Engineer: The target is Stage III sporulation protein AB from Domibacillus, or possibly one domain of it: MKWAGAFFIMAASLFIGFYKSKSYSERVRQIRQFETAFIMLESSIAYGAESMETAARSISKAIEKPASTAFYQFAEALATCDDSAGQLWTTILNQQAGQLALKKRDVQIVEQAGCMLGAVTQSAEARKLQLVLKQLEKQREEAAVEEKRLSGMTRSLSLLFGMMTAILLL

The starting minibinder is: HHSLEEQFAELDEEARREKRKALRKAIADVNSLIATAQAILAYLEGSGDDSGKTRAIMALLRGMIREHRKEKKTLEEMLADV

Predicted complex (target, then binder):
């Protein structure tokens, strides 16, 4: 009875650890997606004659899900709504936040970058976008450290689970 | 009203609080893992089994405890620096 309970608890703990490890990997990947997207946008601001809708649609085709979905919906909203680009980005990002593996601070940084989309039309404003990219890089580095730590813990839990199972079978 | 630099300063302050919380949780998780390894080690020490297989498992557990104690110390130093 108590041995079966211990086995179940360890199995559940291992499952939770692997599930959380996947979420941490997705966080790193998704931050990178938004970094790539804003780099493309910075290039459009510097020398592009493209509309914001055209730029957002191109970005949605160049990057993978789930960030691509946010930019696709942003492009659609720009085509159909009269609201400012910043308001539309905030609305779309909040709607998509549940589909993302980002932490609250990650989302806040991405939101701030997007709010600049309607206002950043000059080279002086490109400096502000560089600040956002630096903040995203910082978040990606922190996420990578967290991912590595969780992977190490998952490995140790797997070994402990295997040892408990072997002891019980003896 | 708020400059971008001021907005990121507010975000950095919030981030510092969240980092401290995350580090405390990480330390708690490492402590639980060490305690589990110590419990298994204590069981094996009390079993009286002196086989080579049992000694190898105990050595593996002692190594795991050492490595995660090092990780705990690193996490504690990071927490102090926040």
């Amino acid at each position: 009875m108590k041995w079966a309970g211990a086995f179940f608890i360890m199995a559940a703990s291992l499952f939770i650890g692997f599930y959380k490890s996947k979420s941490y990997s997705e966080r790193v990947r998704q931050i990178r997606q938004f970094e790539t997207a804003f780099i493309m946008l910075e290039s459009s601001i510097a020398y592009g004659a493209e509309s914001m809708e055209t730029a957002a649609r191109s970005i949605s085709k160049a990057i993978e899900k789930p960030a691509s979905t946010a930019f696709y919906q942003f492009a659609e909203a720009l085509a159909t709504c009269d609201d400012s680009a910043g308001q539309l980005w905030t609305t779309i990002l909040n709607q998509q936040a549940g589909q993302l593996a980002l932490k609250k601070r990650d989302v806040q940084i991405v939101e701030q970058a997007g709010c600049m989309l309607g206002a950043v039309t000059q080279s002086a404003e490109a400096r502000k976008l560089q600040l956002v990219l630096k903040q995203l890089e910082k978040q990606r580095e922190e996420a990578a450290v967290e991912e590595k730590r969780l992977s190490g813990m998952t490995r140790s839990l797997s070994l402990l689970f295997g040892m408990m199972t072997a002891i019980l079978l003896l | 009203h708020h400059s971008l630099e001021e907005q990121f300063a507010e975000l950095d302050e919030e981030a510092r609080r969240e980092k401290r919380k995350a580090l405390r949780k990480a330390i708690a998780d490492v402590n639980s893992l060490i305690a589990t390894a110590q419990a298994i080690l204590a069981y094996l020490e009390g079993s009286g089994d002196d086989s080579g297989k049992t000694r190898a498992i105990m050595a593996l557990l002692r190594g795991m405890i050492r490595e995660h104690r090092k990780e705990k110390k690193t996490l504690e130093e990071m927490l102090a620096d926040v």

Analyst: Every structure and binding outcome here comes from prediction, and none from measurement.

Engineer: The first step is Phe8Glu + Leu11Thr + Asp12Glu. Binder Phe8 lies against target Leu131, Val132 and Gln135, while Leu11 and Asp12 hold target Arg105 by a backbone hydrogen bond and a salt bridge. What happens?

Analyst: Predicted affinity is lower, and no reliable pose emerges. Putting a charge against a hydrophobic patch may be costly, though the substitutions cannot be separated.

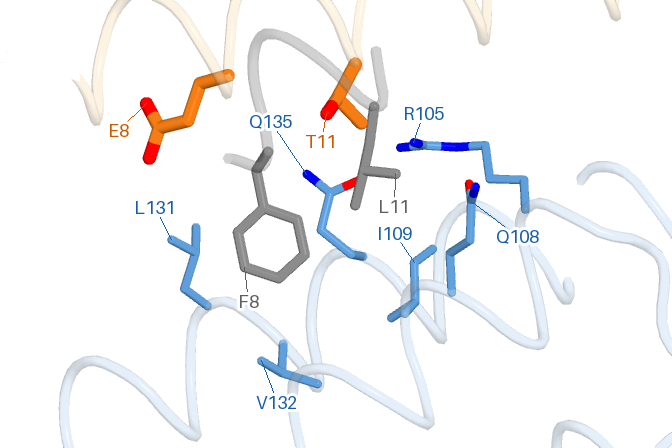
Phe8Glu and Leu11Thr near target Arg105, Leu131 and Val132, with old side chains gray, new ones orange and target residues blue. Throughout, dashed lines are the polar contacts of just the one model drawn; the text counts only contacts that most of the models share.

Engineer: What about Phe8Trp + Glu71Tyr? That enlarges the same ring and replaces a second-helix glutamate that grazes target Arg149.

Analyst: It is predicted to be severely damaging, with the binder's placement uncertain. Tryptophan might be too bulky for the patch, but Tyr71 could equally be responsible.

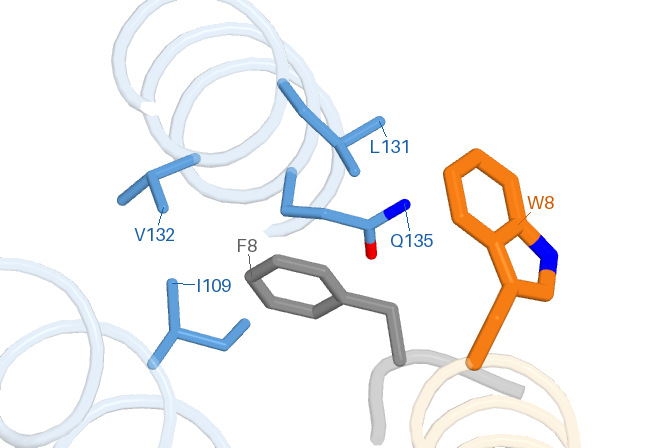
Phe8Trp beside target Leu131, Val132 and Gln135.

Engineer: Next is Ala26Gly + Leu61Tyr. Ala26 rests on target Arg149, and Leu61 on target Met163.

Analyst: This is predicted to impair binding greatly, and the pose is unreliable. Glycine may loosen the first helix, and tyrosine may fit poorly among the target's methionines.

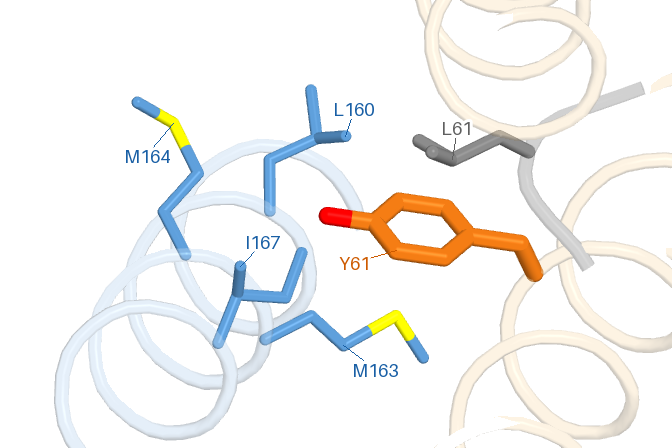
Leu61Tyr near target Leu160, Met163 and Met164.

Engineer: And Leu11Ala + Ala37Leu + His68Phe? Leu11 meets target Arg105 and Gln108, Ala37 brushes target Leu160, and His68 hydrogen-bonds to target Ser156.

Analyst: Predicted affinity is much lower, with no trustworthy pose. Phenylalanine cannot make the histidine's hydrogen bond, which is one possible cause.

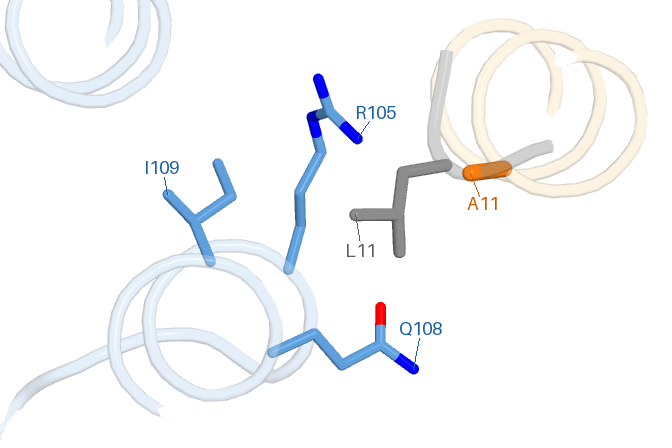
Leu11Ala beside target Arg105 and Gln108.

Engineer: How does Leu33His + Ile57Val + Glu71Val fare? Leu33 sits against target Met153, Ser156 and Leu160, Ile57 touches target Met163, and Glu71 is again the marginal contact with Arg149.

Analyst: The combination is predicted to be deleterious, and the complex is poorly defined. A polar ring may not suit the mostly greasy surface under position 33, and Val57 has less reach.

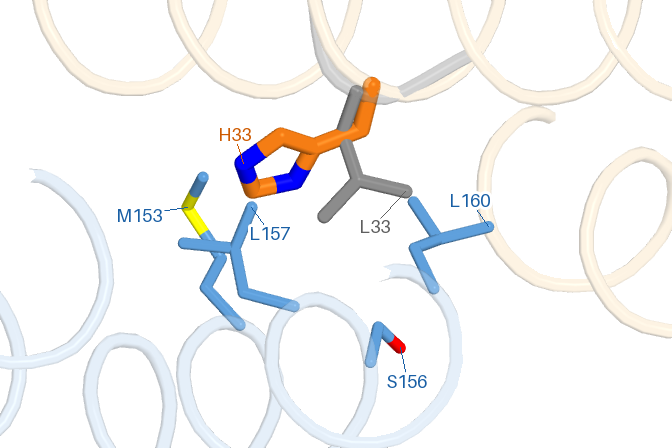
Leu33His near target Met153, Ser156 and Leu160.

Engineer: Take His68Thr + Glu71Trp, changing the second helix where it meets target Ser156 and Arg149.

Analyst: That is predicted to be very damaging, and the binder has no dependable position. Threonine may be too short to reach the serine, or tryptophan too large for its site.

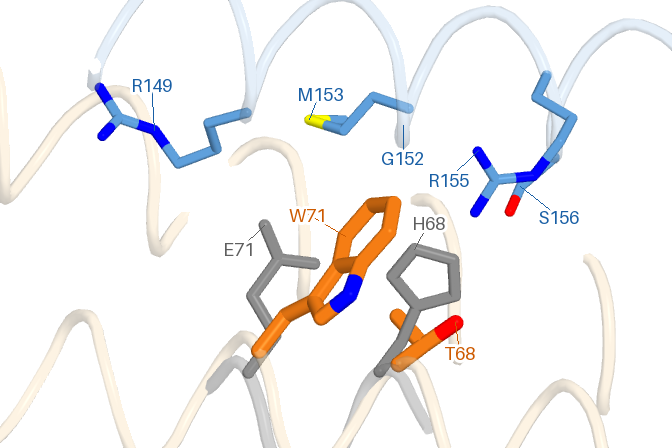
His68Thr and Glu71Trp near target Arg149 and Ser156.

Engineer: Then comes Asp29Tyr + Ala37Phe + Leu60Tyr. Asp29 and Ala37 only skim target Met153 and Leu160, while Leu60 leans on target Met163.

Analyst: Predicted affinity falls sharply. Without a credible pose, I can only suggest that the added rings crowd the helices where they meet.

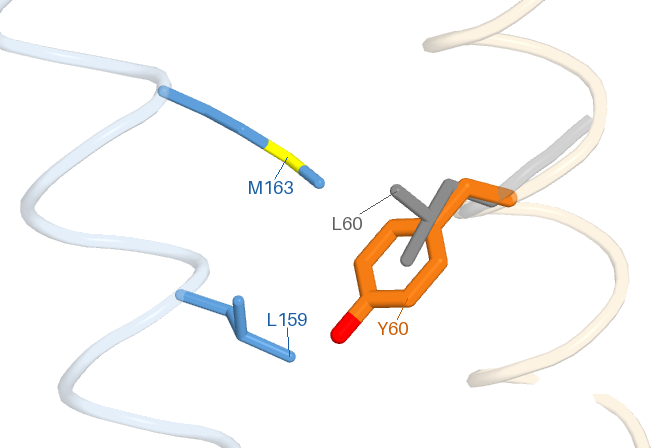
Leu60Tyr beside target Leu159 and Met163.

Engineer: What of Leu4Phe + Leu33Glu? Leu4, near the binder's N-terminus, contacts target Met116 and Lys128, and Leu33 covers target Met153, Ser156 and Leu160.

Analyst: The pair is predicted to be strongly deleterious, and no pose is convincing. Burying a carboxylate at 33 is the likelier problem, consistent with the histidine variant.

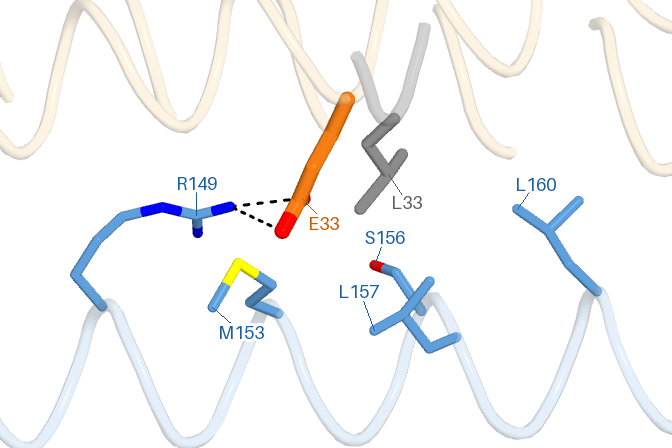
Leu33Glu near target Met153, Leu157 and Leu160.

Engineer: Consider Leu11Ala + Asp12Glu + Ala35Thr. Leu11 and Asp12 both engage target Arg105, and Ala35 has no lasting contact.

Analyst: It is predicted to impair binding. Ala11 and Glu12 scarcely reach Arg105, and Thr35 finds no partner. Binder Thr36 picks up target Met10, but binder Glu14 loses its salt bridge to target Lys104. The weakened polar network probably explains the decline.

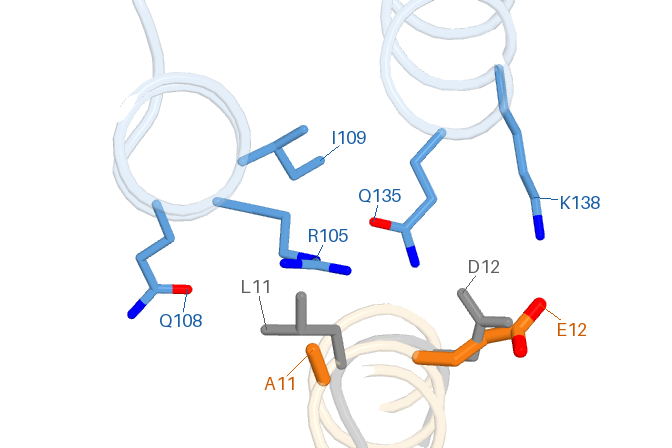
Leu11Ala and Asp12Glu near target Arg105 and Gln108.

Engineer: And Leu60Tyr + Glu71Leu, at the binder's contacts with target Met163 and, faintly, Arg149?

Analyst: Predicted affinity is far lower, with the pose unresolved. Both Tyr60 variants fare badly, but so does every variant replacing Glu71, so I cannot assign the blame.

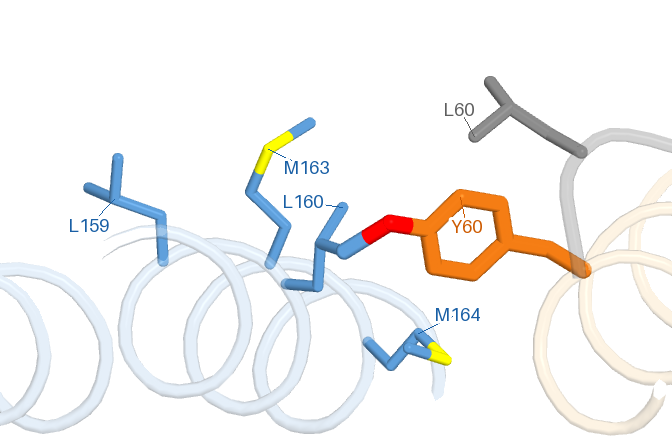
Leu60Tyr near target Leu159, Leu160 and Met163.

Engineer: Now Ala15Glu + Leu33Ile. Ala15 touches target Arg105, and Leu33 has its patch of target Met153, Ser156 and Leu160.

Analyst: This is predicted to be neutral, so the starting design remains the incumbent. Glu15 forms a salt bridge with target Lys138 but sits near target Glu142, a like charge. Ile33 keeps Met153 and Ser156 but not Leu160, and binder Glu14 loses its bridge. Gains and losses may cancel.

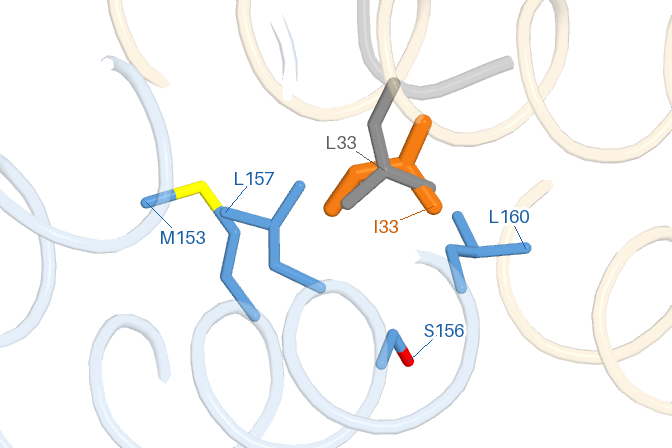
Leu33Ile beside target Met153, Ser156 and Leu160.

Engineer: What does Lys25Arg + Ile40Leu do? Lys25 lies near a like charge, target Lys20, and Ile40 nestles against target Leu160 and Met164.

Analyst: It is predicted to be damaging. Arg25 has no steady partner, and Leu40 retains only Met164. Binder Asp12 gains a hydrogen bond to target Gln135, but the binder loses contacts with target Gln108 and Lys104. In this setting, the losses seem to dominate.

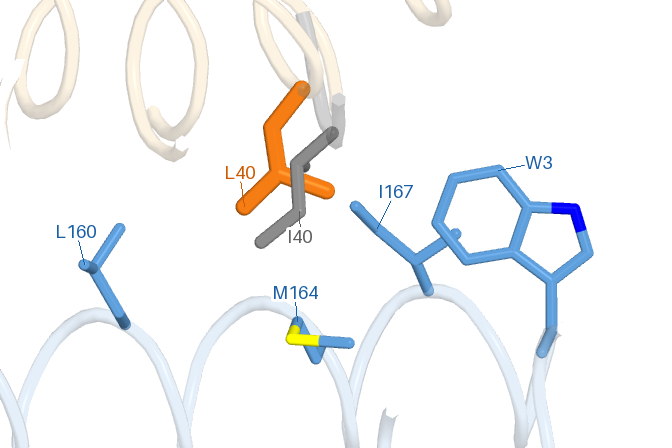
Ile40Leu near target Trp3, Leu160 and Met164.

Engineer: Next, Leu4Phe + Lys19Tyr + Thr36Ile, all on the first helix. Leu4 meets target Met116 and Lys128, Lys19 has no stable contact, and Thr36 touches target Leu160.

Analyst: This is predicted to improve binding and becomes the incumbent. Phe4 extends its contacts to target Leu131 and Val132, Tyr19 lies along target Glu141, Glu142 and Val145, and Ile36 offers Leu160 a fully nonpolar neighbor. The pose shifts: binder Ala15 and Ala22 settle on target Lys138 and Val145, while the salt bridges to target Lys104 and Arg105 break. Broader packing plausibly outweighs that loss. It also points to Glu33 as the trouble in the earlier Phe4 variant.

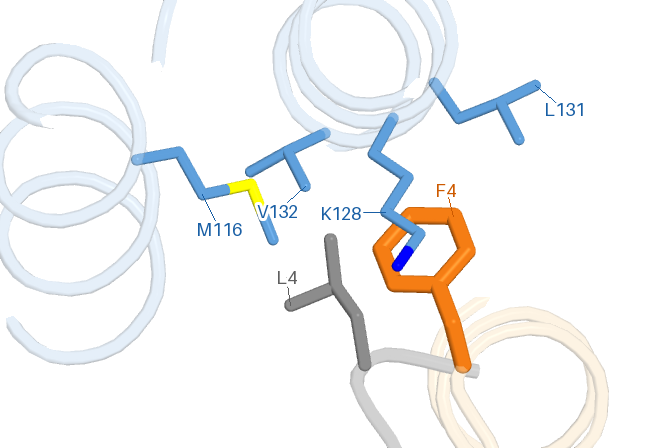
Leu4Phe among target Met116, Lys128, Leu131 and Val132.

Engineer: From there, what about Phe4Leu + Leu11Ala + Tyr19Lys? That removes the rings facing target Leu131 and Val145, and trims Leu11, now on target Gln135.

Analyst: Predicted affinity is lower. Leu4 touches only Met116 and Lys128, Lys19 hardly reaches Glu142, and Ala11 rests on Arg105. Salt bridges from binder Asp12 and Glu67 to target Arg105 and Arg155 evidently do not compensate. This supports a role for the rings, although Ala11 clouds the comparison.

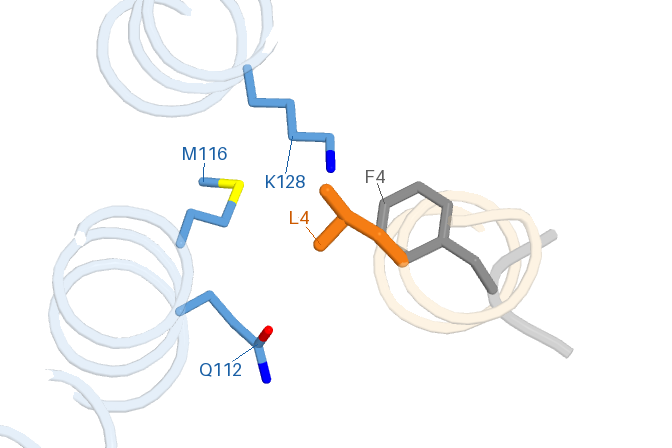
Phe4Leu near target Met116 and Lys128, with the old binder overlaid on the new pose.

Engineer: And Ala22Tyr + Leu23Tyr + Leu33Ile? In the incumbent, Ala22 fits against target Glu142, Val145 and Glu146, Leu23 against Val145, and Leu33 against Ser156 and Leu157.

Analyst: These are predicted to be deleterious together. Tyr22 hydrogen-bonds to target Arg149, but neither tyrosine holds Val145, and the binder's contacts with target Lys138 disappear. Ile33 touches Met153 and Ser156. Since isoleucine was tolerated earlier, I suspect the rings prevent a close approach.

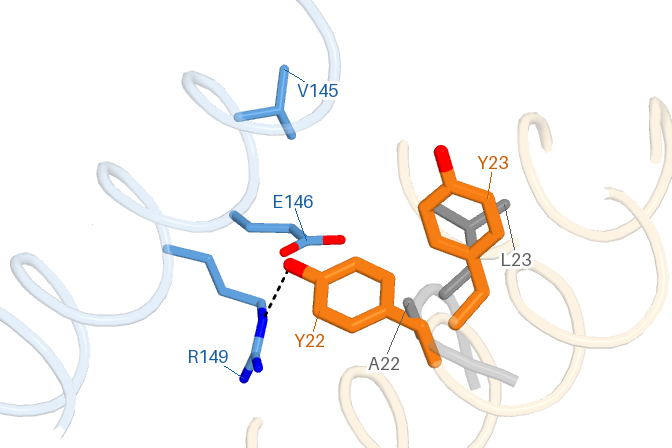
Ala22Tyr and Leu23Tyr near target Val145, Glu146 and Arg149, with the old binder overlaid on the new pose.

Engineer: How about Leu11Gln + Ile40Leu? Leu11 lies on target Gln135, and Ile40 on target Met164.

Analyst: The pair is predicted to be beneficial and is carried forward. Gln11 keeps Gln135 and hydrogen-bonds to target Gln112, with a backbone hydrogen bond to Arg105. Leu40 adds target Trp3, and binder Tyr43 regains target Ile167. A long amide seems well suited to these polar neighbors. Leu40 appeared in a weaker predicted binder before, so its own contribution is unclear.

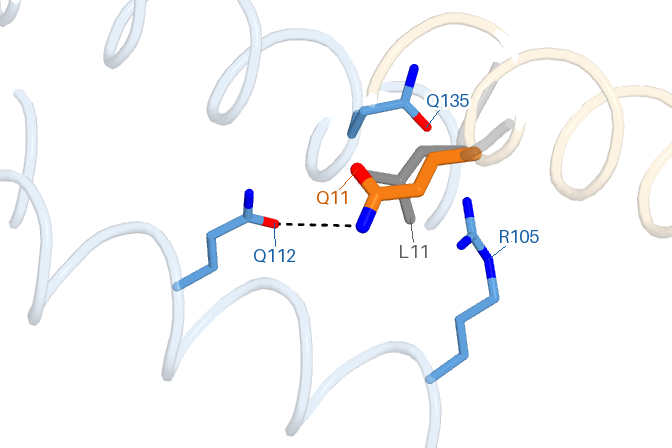
Leu11Gln among target Arg105, Gln112 and Gln135.

Engineer: Then Lys25Arg + Ala37Glu + Leu75Tyr. Lys25 now lies against target Arg149 despite their like charges, Ala37 grazes target Leu160, and Leu75 has no persistent contact.

Analyst: This is predicted to be advantageous and replaces the incumbent. Arg25 forms a salt bridge with target Glu146, though it remains by Arg149 and nears target Lys103. Glu37 rests on Leu160, Tyr75 skims target Lys148 and Arg149, and Tyr43 loses Ile167. The shifted pose may give arginine the partner it lacked earlier, but no substitution is isolated, and the contacts do not explain why glutamate would suit position 37.

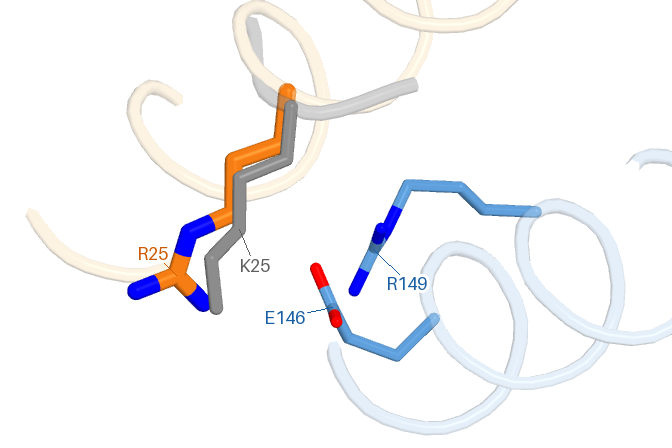
Lys25Arg beside target Glu146 and Arg149.

Engineer: Which design is best overall?

Analyst: That one, with a confidently modelled interface and much higher predicted affinity than the start. It carries Leu4Phe + Leu11Gln + Lys19Tyr + Lys25Arg + Thr36Ile + Ala37Glu + Ile40Leu + Leu75Tyr: HHSFEEQFAEQDEEARREYRKALRRAIADVNSLIAIEQALLAYLEGSGDDSGKTRAIMALLRGMIREHRKEKKTYEEMLADV

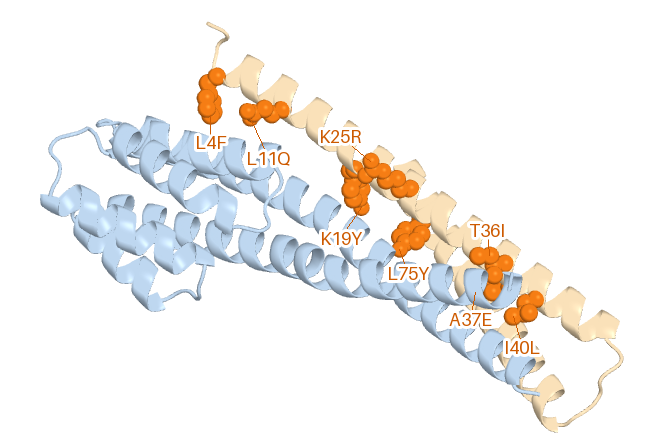
The final complex, with the target pale blue, the binder pale orange and side chains differing from the start as orange spheres.

Engineer: So what does this target want from a binder?

Analyst: The predictions favor a long helix with nonpolar contacts toward both ends and polar partners between. Phenylalanines at binder positions 4 and 8 cover the area around target Leu131. Tyr19, a small Ala22 and Leu23 surround target Val145. Binder Leu33 and Ile36, with Ile57, Leu60, Leu61 and Met64 from the second helix, supply aliphatic or methionine packing along target Met153 to Met163.

Among polar contacts, they favor binder Gln11 and His68 hydrogen-bonding to target Gln112 and Ser156. Binder Asp12 pairs with target Lys138, Glu14 and Glu18 with Arg105, Arg25 with Glu146, and Asp29 with Arg149.

They disfavor variants with polar or charged residues at 33, alanine at 11, glycine at 26, tyrosine at 22, 23, 60 or 61, or replacements for Phe8, His68 or Glu71. Because substitutions always come in groups, those warnings apply most firmly to the combinations described.